Side-chain substitutions in a minibinder against a DUF3887 domain-containing protein

Target sequence: MKHIALAIALTAPGLAFAQSCPPSTSADLPVFEAAKAAFLKTDYKAFANLVDDYIPTIDDQFEALFGPLDALGPRGFDRCRTVLQRRETPGFAQELILFFPKGSTVPLALHLVGVEADGEVRMLEFTYNTAISEVLEGLH

Starting binder sequence: MPPDSDFWFISAGFVEELLEHKGLSEEDRRRLQEIWDAFTRLSGADDPEARREKRRLRREFHSLVREILAALAAQ

Predicted starting complex, target first:
Amino acid sequence: MKHIALAIALTAPGLAFAQSCPPSTSADLPVFEAAKAAFLKTDYKAFANLVDDYIPTIDDQFEALFGPLDALGPRGFDRCRTVLQRRETPGFAQELILFFPKGSTVPLALHLVGVEADGEVRMLEFTYNTAISEVLEGLH
Amino acid sequence: MPPDSDFWFISAGFVEELLEHKGLSEEDRRRLQEIWDAFTRLSGADDPEARREKRRLRREFHSLVREILAALAAQ
């Protein structure tokens, strides 16, 4: 159970330093940092809540979206690297992150897309793939 | 061909909010609706041809969202 004081003091619940995906830059966005921290911990329910509150409550949809990740990284991830942070006017944001599964040399690419509304960036979409070129098709 | 672990999710709530946006032109509303309808028709399909079409629709969606956001900012 998370304490309200921790949520106020930190952008990520108690895990900010050890689980961020460096490098940290002035282009960091709180919603993307929270998503990356959750993904690194394999806390896919927390990750999904950042995109759409409905995902965690529909077991079949959740399993279809996140079940394959258990096969791709059954022991979780050692580390992650943010390899692209792109801010486009007027308020389209993208990040590409590599997650490195324990015991594997093949990184998993995560692509996050957000849009700015009312002064806040909201998550719009995500995709992941071990074929990084497939994720790169969505970058311009 | 690389492995087809192409898992993609778009927030339906966001698309609905954008379609209801007062600044959205009728042309952009129609284009966005067409892409969303096409994606919806393919949402349960996972054969290679359906996956290619979903990737194409994703690229079109990103391009359209960029155009829409730029147009809204110009207002």
């Amino acid at each position: 159970m998370k304490h309200i004081a921790l949520a106020i003091a930190l952008t990520a619940p108690g895990l900010a330093f050890a689980q961020s995906c460096p490098p940290s830059t002035s282009a960091d966005l709180p919603v993307f940092e929270a998503a990356k921290a959750a993904f690194l911990k394999t806390d896919y329910k927390a990750f999904a809540n950042l995109v759409d509150d409905y995902i965690p409550t529909i077991d079949d949809q959740f399993e279809a979206l996140f079940g394959p990740l258990d096969a791709l990284g059954p022991r979780g991830f050692d580390r992650c690297r943010t390899v692209l942070q792109r801010r486009e006017t007027p308020g389209f944001a993208q990040e590409l992150i590599l997650f490195f599964p324990k015991g594997s040399t093949v990184p998993l690419a995560l692509h996050l897309v957000g849009v700015e509304a009312d002064g806040e960036v909201r998550m719009l979409e995500f995709t992941y793939n071990t074929a990084i070129s497939e994720v790169l098709e969505g970058l311009h | 061909m690389p492995p087809d672990s192409d898992f993609w999710f778009i927030s339906a709530g966001f698309v609905e909010e954008l379609l209801e946006h007062k600044g959205l032109s009728e042309e952009d509303r129609r284009r966005l609706q067409e892409i969303w309808d096409a994606f919806t028709r393919l949402s349960g399909a996972d054969d290679p041809e359906a996956r290619r079409e979903k990737r194409r629709l994703r690229r079109e969606f990103h391009s359209l969202v960029r155009e829409i956001l730029a147009a809204l900012a110009a207002q």

Every structure described here, and every verdict on whether a change helps, harms or maintains binding, comes from computation rather than measurement.

1. The first mutant changes binder leucine 69 to phenylalanine. Leu69, in the third helix, rests against the target's Pro90 and Val115. The mutant scores below the starting design, which remains the reference. No reliable binding position is predicted, so new contacts cannot be assigned; a rigid ring may fit this spot less well than leucine does.

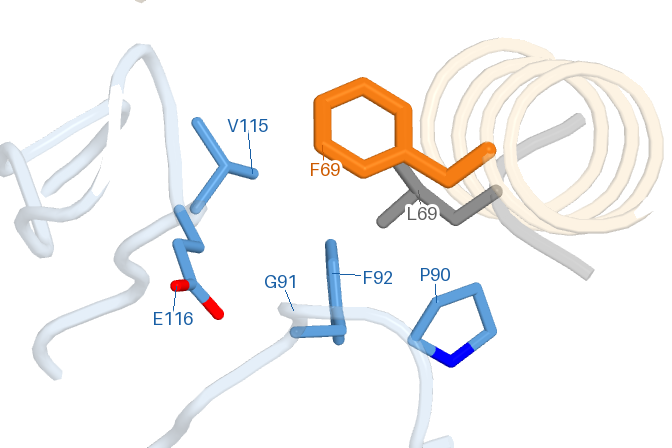
Leucine 69 to phenylalanine near target Pro90, Phe92 and Val115, with the old side chain gray, the new one orange and target residues blue. Here and below, any dashes link polar atoms that lie close in one sampled model; the description keeps to bonds found in a majority of the models.

2. Binder proline 2, in the opening loop, has no lasting contact with the target. Changing it to isoleucine leaves the design about level with the reference, and the substitution is not kept. Ile2 reaches the target's Leu72 and Thr130, but contacts made by a presumably mobile chain end seem to add little.

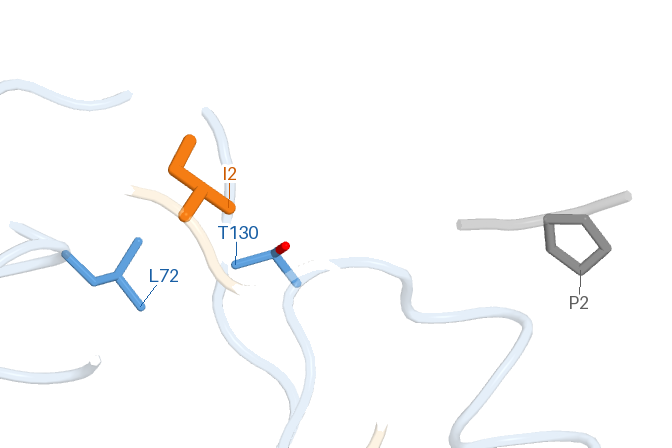
Proline 2 to isoleucine near target Leu72 and Thr130, with the old binder overlaid on the new pose.

3. Arg55 in the binder's third helix forms a salt bridge with the target's Glu134. With arginine 55 to asparagine, the mutant scores about the same, and the reference stands. Asn55 hydrogen-bonds to target Glu137 instead, while binder Ser5 and Trp8 each lose a hydrogen bond. The salt bridge appears dispensable.

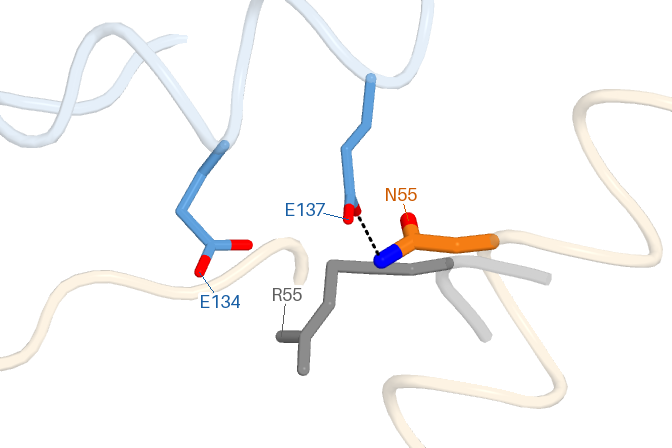
Arginine 55 to asparagine beside target Glu134 and Glu137.

4. One turn along, binder arginine 59 to tyrosine replaces a residue that pairs with the target's Glu137. The score hardly moves, so arginine stays. Tyr59 lies against target His140, apparently an even exchange for the charge pair.

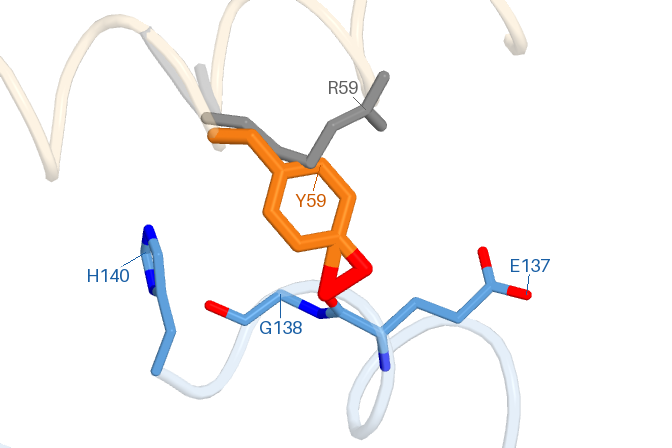
Arginine 59 to tyrosine near target Glu137, Gly138 and His140.

5. The next substitution is phenylalanine 7 to leucine, in the binder's strand. Phe7 touches the target's Pro68 and Tyr128, and its backbone hydrogen-bonds to Thr127 and Tyr128. This mutant roughly ties with the reference and is set aside. Leu7 keeps those bonds and touches Leu65 and Tyr128, although binder Ser5 loses its bond to target Asn129. The backbone pairing may matter more here than the ring.

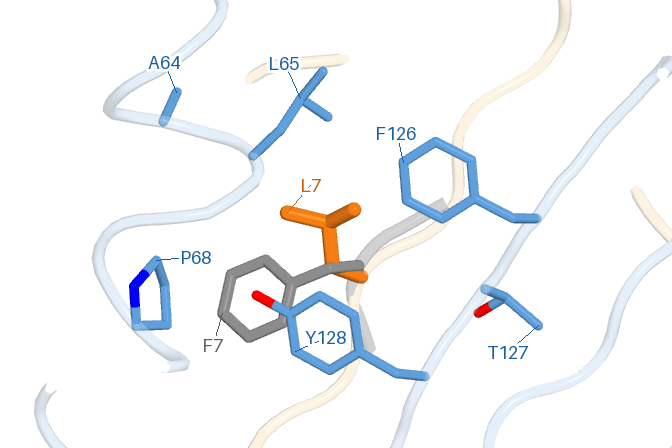
Phenylalanine 7 to leucine among target Leu65, Pro68 and Tyr128.

6. This mutant combines phenylalanine 7 to glycine with serine 11 to asparagine. Phe7 has the contacts just described, and Ser11, in the loop after the binder's strand, touches target Leu124 and pairs with its backbone. The mutant scores above the reference and replaces it. Gly7 retains only the backbone pairing with Tyr128. Asn11 keeps serine's contacts and adds a hydrogen bond to the backbone of target Val51, while binder Ser5 trades its bond to Asn129 for backbone pairing with Thr130. The longer reach of asparagine and the extended pairing could both help, but neither substitution can be credited alone.

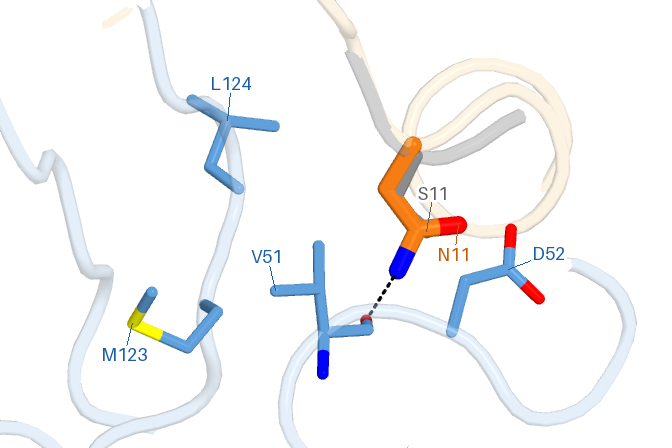
Serine 11 to asparagine near target Val51, Met123 and Leu124.

7. Isoleucine 10 to tyrosine is paired with arginine 59 to tryptophan. In the reference, the binder's strand residue Ile10 lies against target Glu125, and Arg59 against Glu137 and His140. The pair scores far below the reference and is dropped. The binder has no dependable predicted placement. Since position 59 has already accepted a ring, crowding by Tyr10 is a reasonable suspicion, though tryptophan could also be responsible.

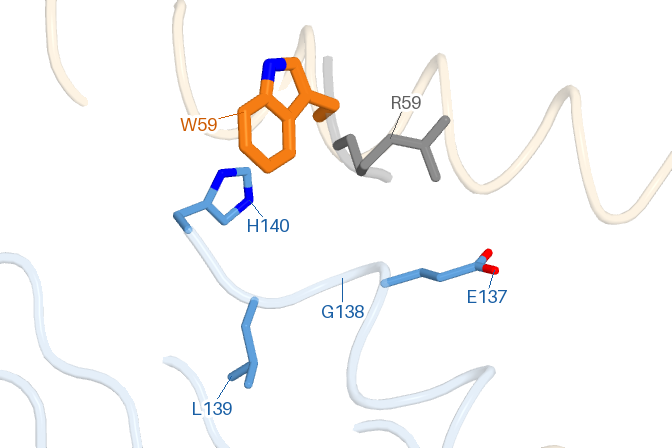
Arginine 59 to tryptophan near target Glu137, Gly138 and His140.

8. Binder Phe61, in the third helix, covers the target's Leu124. Changing phenylalanine 61 to glutamine puts the mutant far below the reference, so phenylalanine is retained. Again, no trustworthy arrangement of the complex emerges. A polar amide is probably a poor partner for leucine, and losing the ring may also loosen the binder's own core.

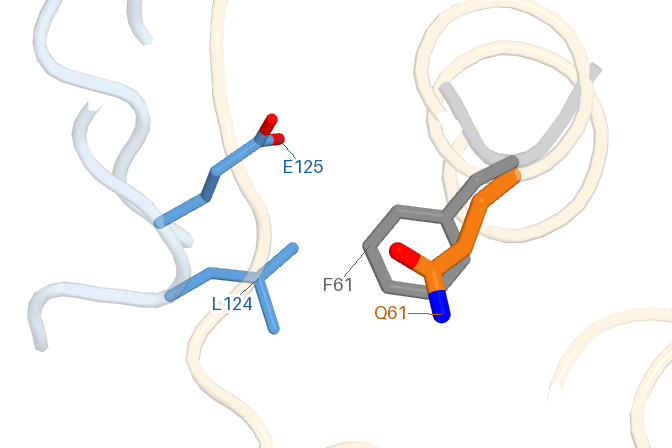
Glutamine in place of phenylalanine 61 near target Leu124 and Glu125, with the mutant overlaid on the earlier design's pose.

9. Aspartate 6 to glutamate lengthens a binder strand residue that rests against the target's Asn129. The result scores above the reference and is carried forward. Glu6 only grazes target Tyr128 and Asn129, and binder Arg55 and Arg58 lose some packing, so the contacts do not explain the gain. Glutamate's greater tolerance for strand geometry may contribute.

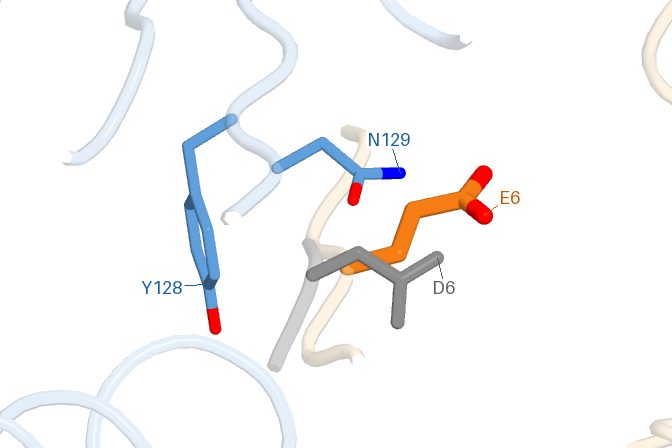
Aspartate 6 to glutamate beside target Tyr128 and Asn129.

10. Arginine 59 to glutamate reverses the charge of a binder residue that now touches only the target's His140. There is little to separate mutant from reference, and arginine remains. Glu59 keeps the contact and adds a hydrogen bond to the histidine. Tolerance of either charge, and of tyrosine, suggests a loosely constrained position.

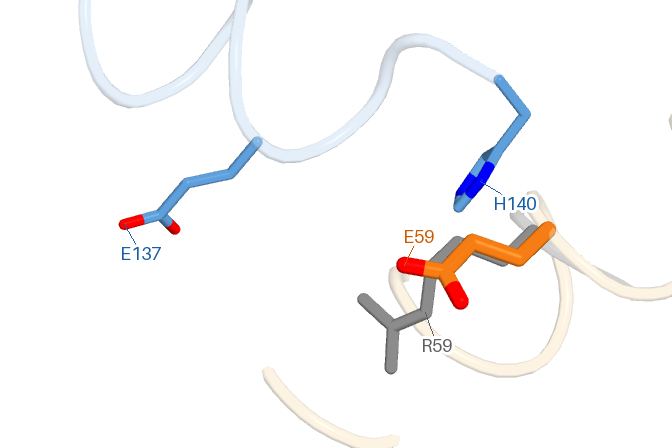
Arginine 59 to glutamate near target Glu137 and His140.

11. Ser5, in the binder's opening loop, touches target Leu72 and bonds to Thr130 through its backbone. Serine 5 to isoleucine scores above the reference and becomes the new one. Ile5 preserves the backbone bonds and settles among the target's Pro68, Leu69, Leu72, Leu108 and Tyr128. Its branched hydrocarbon side chain probably fills a nonpolar pocket that serine leaves largely empty.

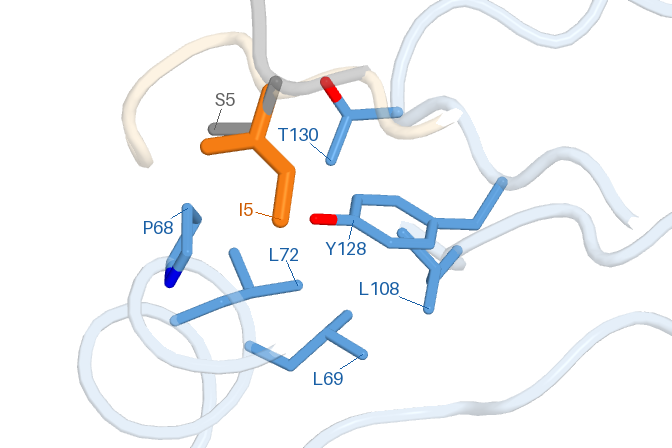
Serine 5 to isoleucine among target Pro68, Leu69, Leu72, Leu108, Tyr128 and Thr130.

12. Glycine 7 to phenylalanine is tested with arginine 59 to asparagine. Binder Gly7 pairs with the backbone of target Tyr128, and Arg59 touches His140. The mutant falls far below the reference, and neither substitution is kept. Asn59 hydrogen-bonds to His140, and Phe7 contacts target Ala64, Pro68 and Tyr128. However, binder Ile5 loses touch with target Leu69 and Leu72, and Trp8 loses its hydrogen bond to Glu125. The ring, acceptable earlier beside serine, may now compete with Ile5 for space, although Asn59 cannot be excluded as a cause.

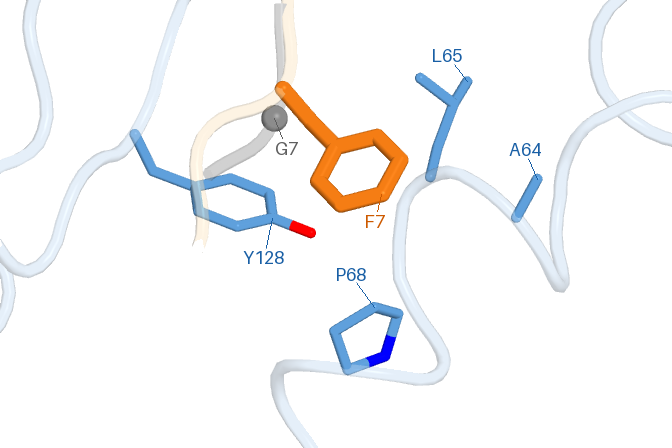
Glycine 7 to phenylalanine near target Ala64, Leu65, Pro68 and Tyr128.

13. Phenylalanine 39 to tyrosine adds a hydroxyl to a residue in the binder's second helix that has no persistent target contact. The mutant scores far above the reference and takes its place. Tyr39 merely brushes target Gln61. Elsewhere, binder Ile5, Arg55 and His62 gain packing with target Thr130, Glu134 and Glu125, respectively, while Arg58 loses a salt bridge to Glu125. So faint a direct contact does not account for the size of the gain, which may reflect a subtle reseating of the binder.

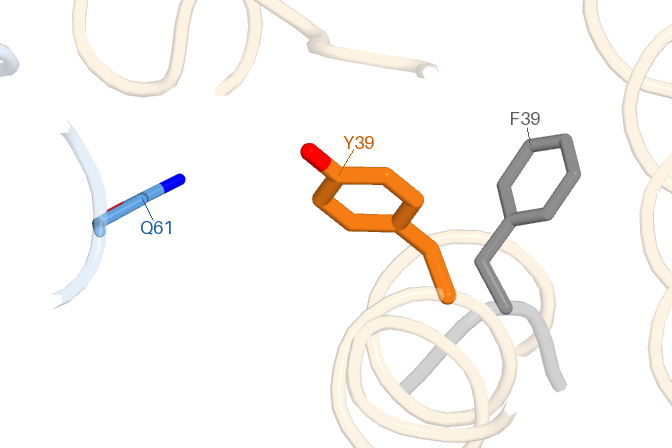
Phenylalanine 39 to tyrosine near target Gln61.

14. Tryptophan 8 to phenylalanine accompanies valine 65 to methionine. Trp8, in the binder's strand, lies against target Glu125 and hydrogen-bonds to it; Val65, in the third helix, touches target Phe92 and Leu124. Together the substitutions score far below the reference and are discarded. Phe8 contacts Glu125 and Thr127 without the hydrogen bond, and Met65 touches only Phe92. Either loss could matter.

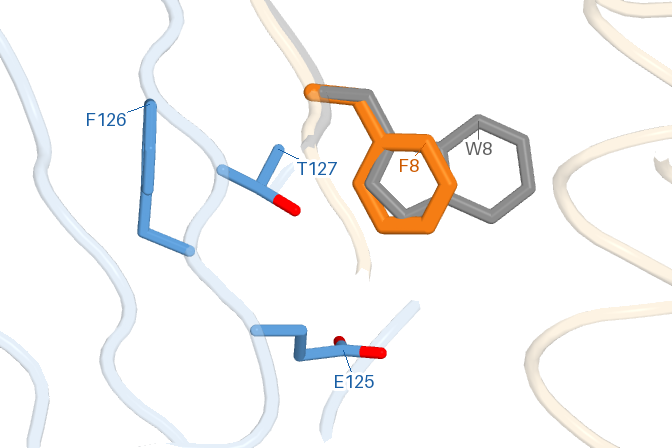
Tryptophan 8 to phenylalanine, in the double mutant, beside target Glu125, Phe126 and Thr127.

15. Tryptophan 8 to phenylalanine is now made alone, again replacing the binder residue that covers and bonds to target Glu125. This mutant also scores far below the reference, which is unchanged. Phe8 touches Glu125 and Thr127 but has no ring NH to donate, and binder Phe14 and Val65 lose contact with target Arg122 and Leu124, respectively. This substitution is enough to explain the preceding drop, leaving methionine's effect unknown. Because the third mutant lost the same hydrogen bond with little cost, tryptophan's size and shape probably matter too.

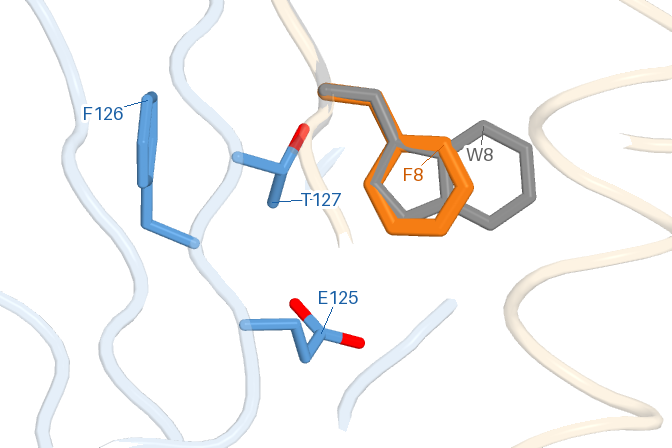
Tryptophan 8 to phenylalanine alone, beside target Glu125, Phe126 and Thr127.

16. Gly13, in the binder's first helix, just reaches the target's Tyr54. Glycine 13 to serine scores on a par with the reference and is not adopted. Ser13 skims target Asp52 and Tyr54, while binder Phe9 loses contact with Gln61. There seems to be room for a small side chain, but little for it to gain.

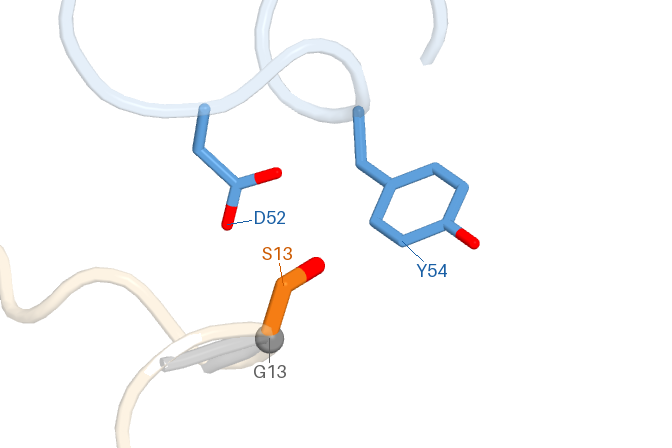
Glycine 13 to serine near target Asp52 and Tyr54.

The best design is mutant 13, which scores far above the start and has a confidently predicted interface. It carries serine 5 to isoleucine, aspartate 6 to glutamate, phenylalanine 7 to glycine, serine 11 to asparagine and phenylalanine 39 to tyrosine.

Final binder sequence: MPPDIEGWFINAGFVEELLEHKGLSEEDRRRLQEIWDAYTRLSGADDPEARREKRRLRREFHSLVREILAALAAQ

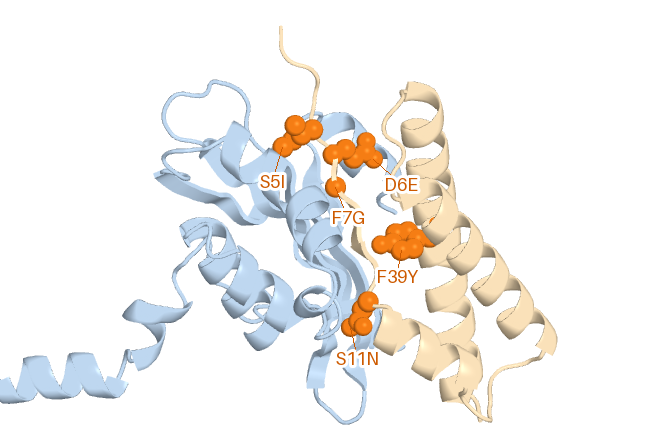
The final complex, with the target pale blue, the binder pale orange and side chains that differ from the start as orange spheres.

The predictions favor a binder that runs a strand along the target's Leu124 to Thr130, pairing backbone to backbone through positions 5, 7, 9 and 11. Position 5 is best served by a branched nonpolar side chain in the pocket around target Leu72 and Leu108, and position 8 by tryptophan against Glu125. Glycine at 7 and asparagine at 11 are favored as a pair. Glutamate at 6 and especially tyrosine at 39 improve the prediction despite little direct contact.

Nonpolar binder residues cover the adjoining surface: Phe9 by target Val51, Leu65 and Phe126, Phe14 and Phe61 on Leu124, Val65 on Phe92, and Leu69 on Pro90 and Val115. Binder Glu17, His62 and Arg66 make polar contacts with target Arg122, Glu125 and Glu88, respectively, though their importance is untested. Positions 2, 13, 55 and 59 tolerate the single substitutions tried but gain nothing from them. The predictions argue against phenylalanine at 8 or 69 and glutamine at 61, and, less certainly, against tyrosine at 10 or a ring at 7 once Ile5 is in place.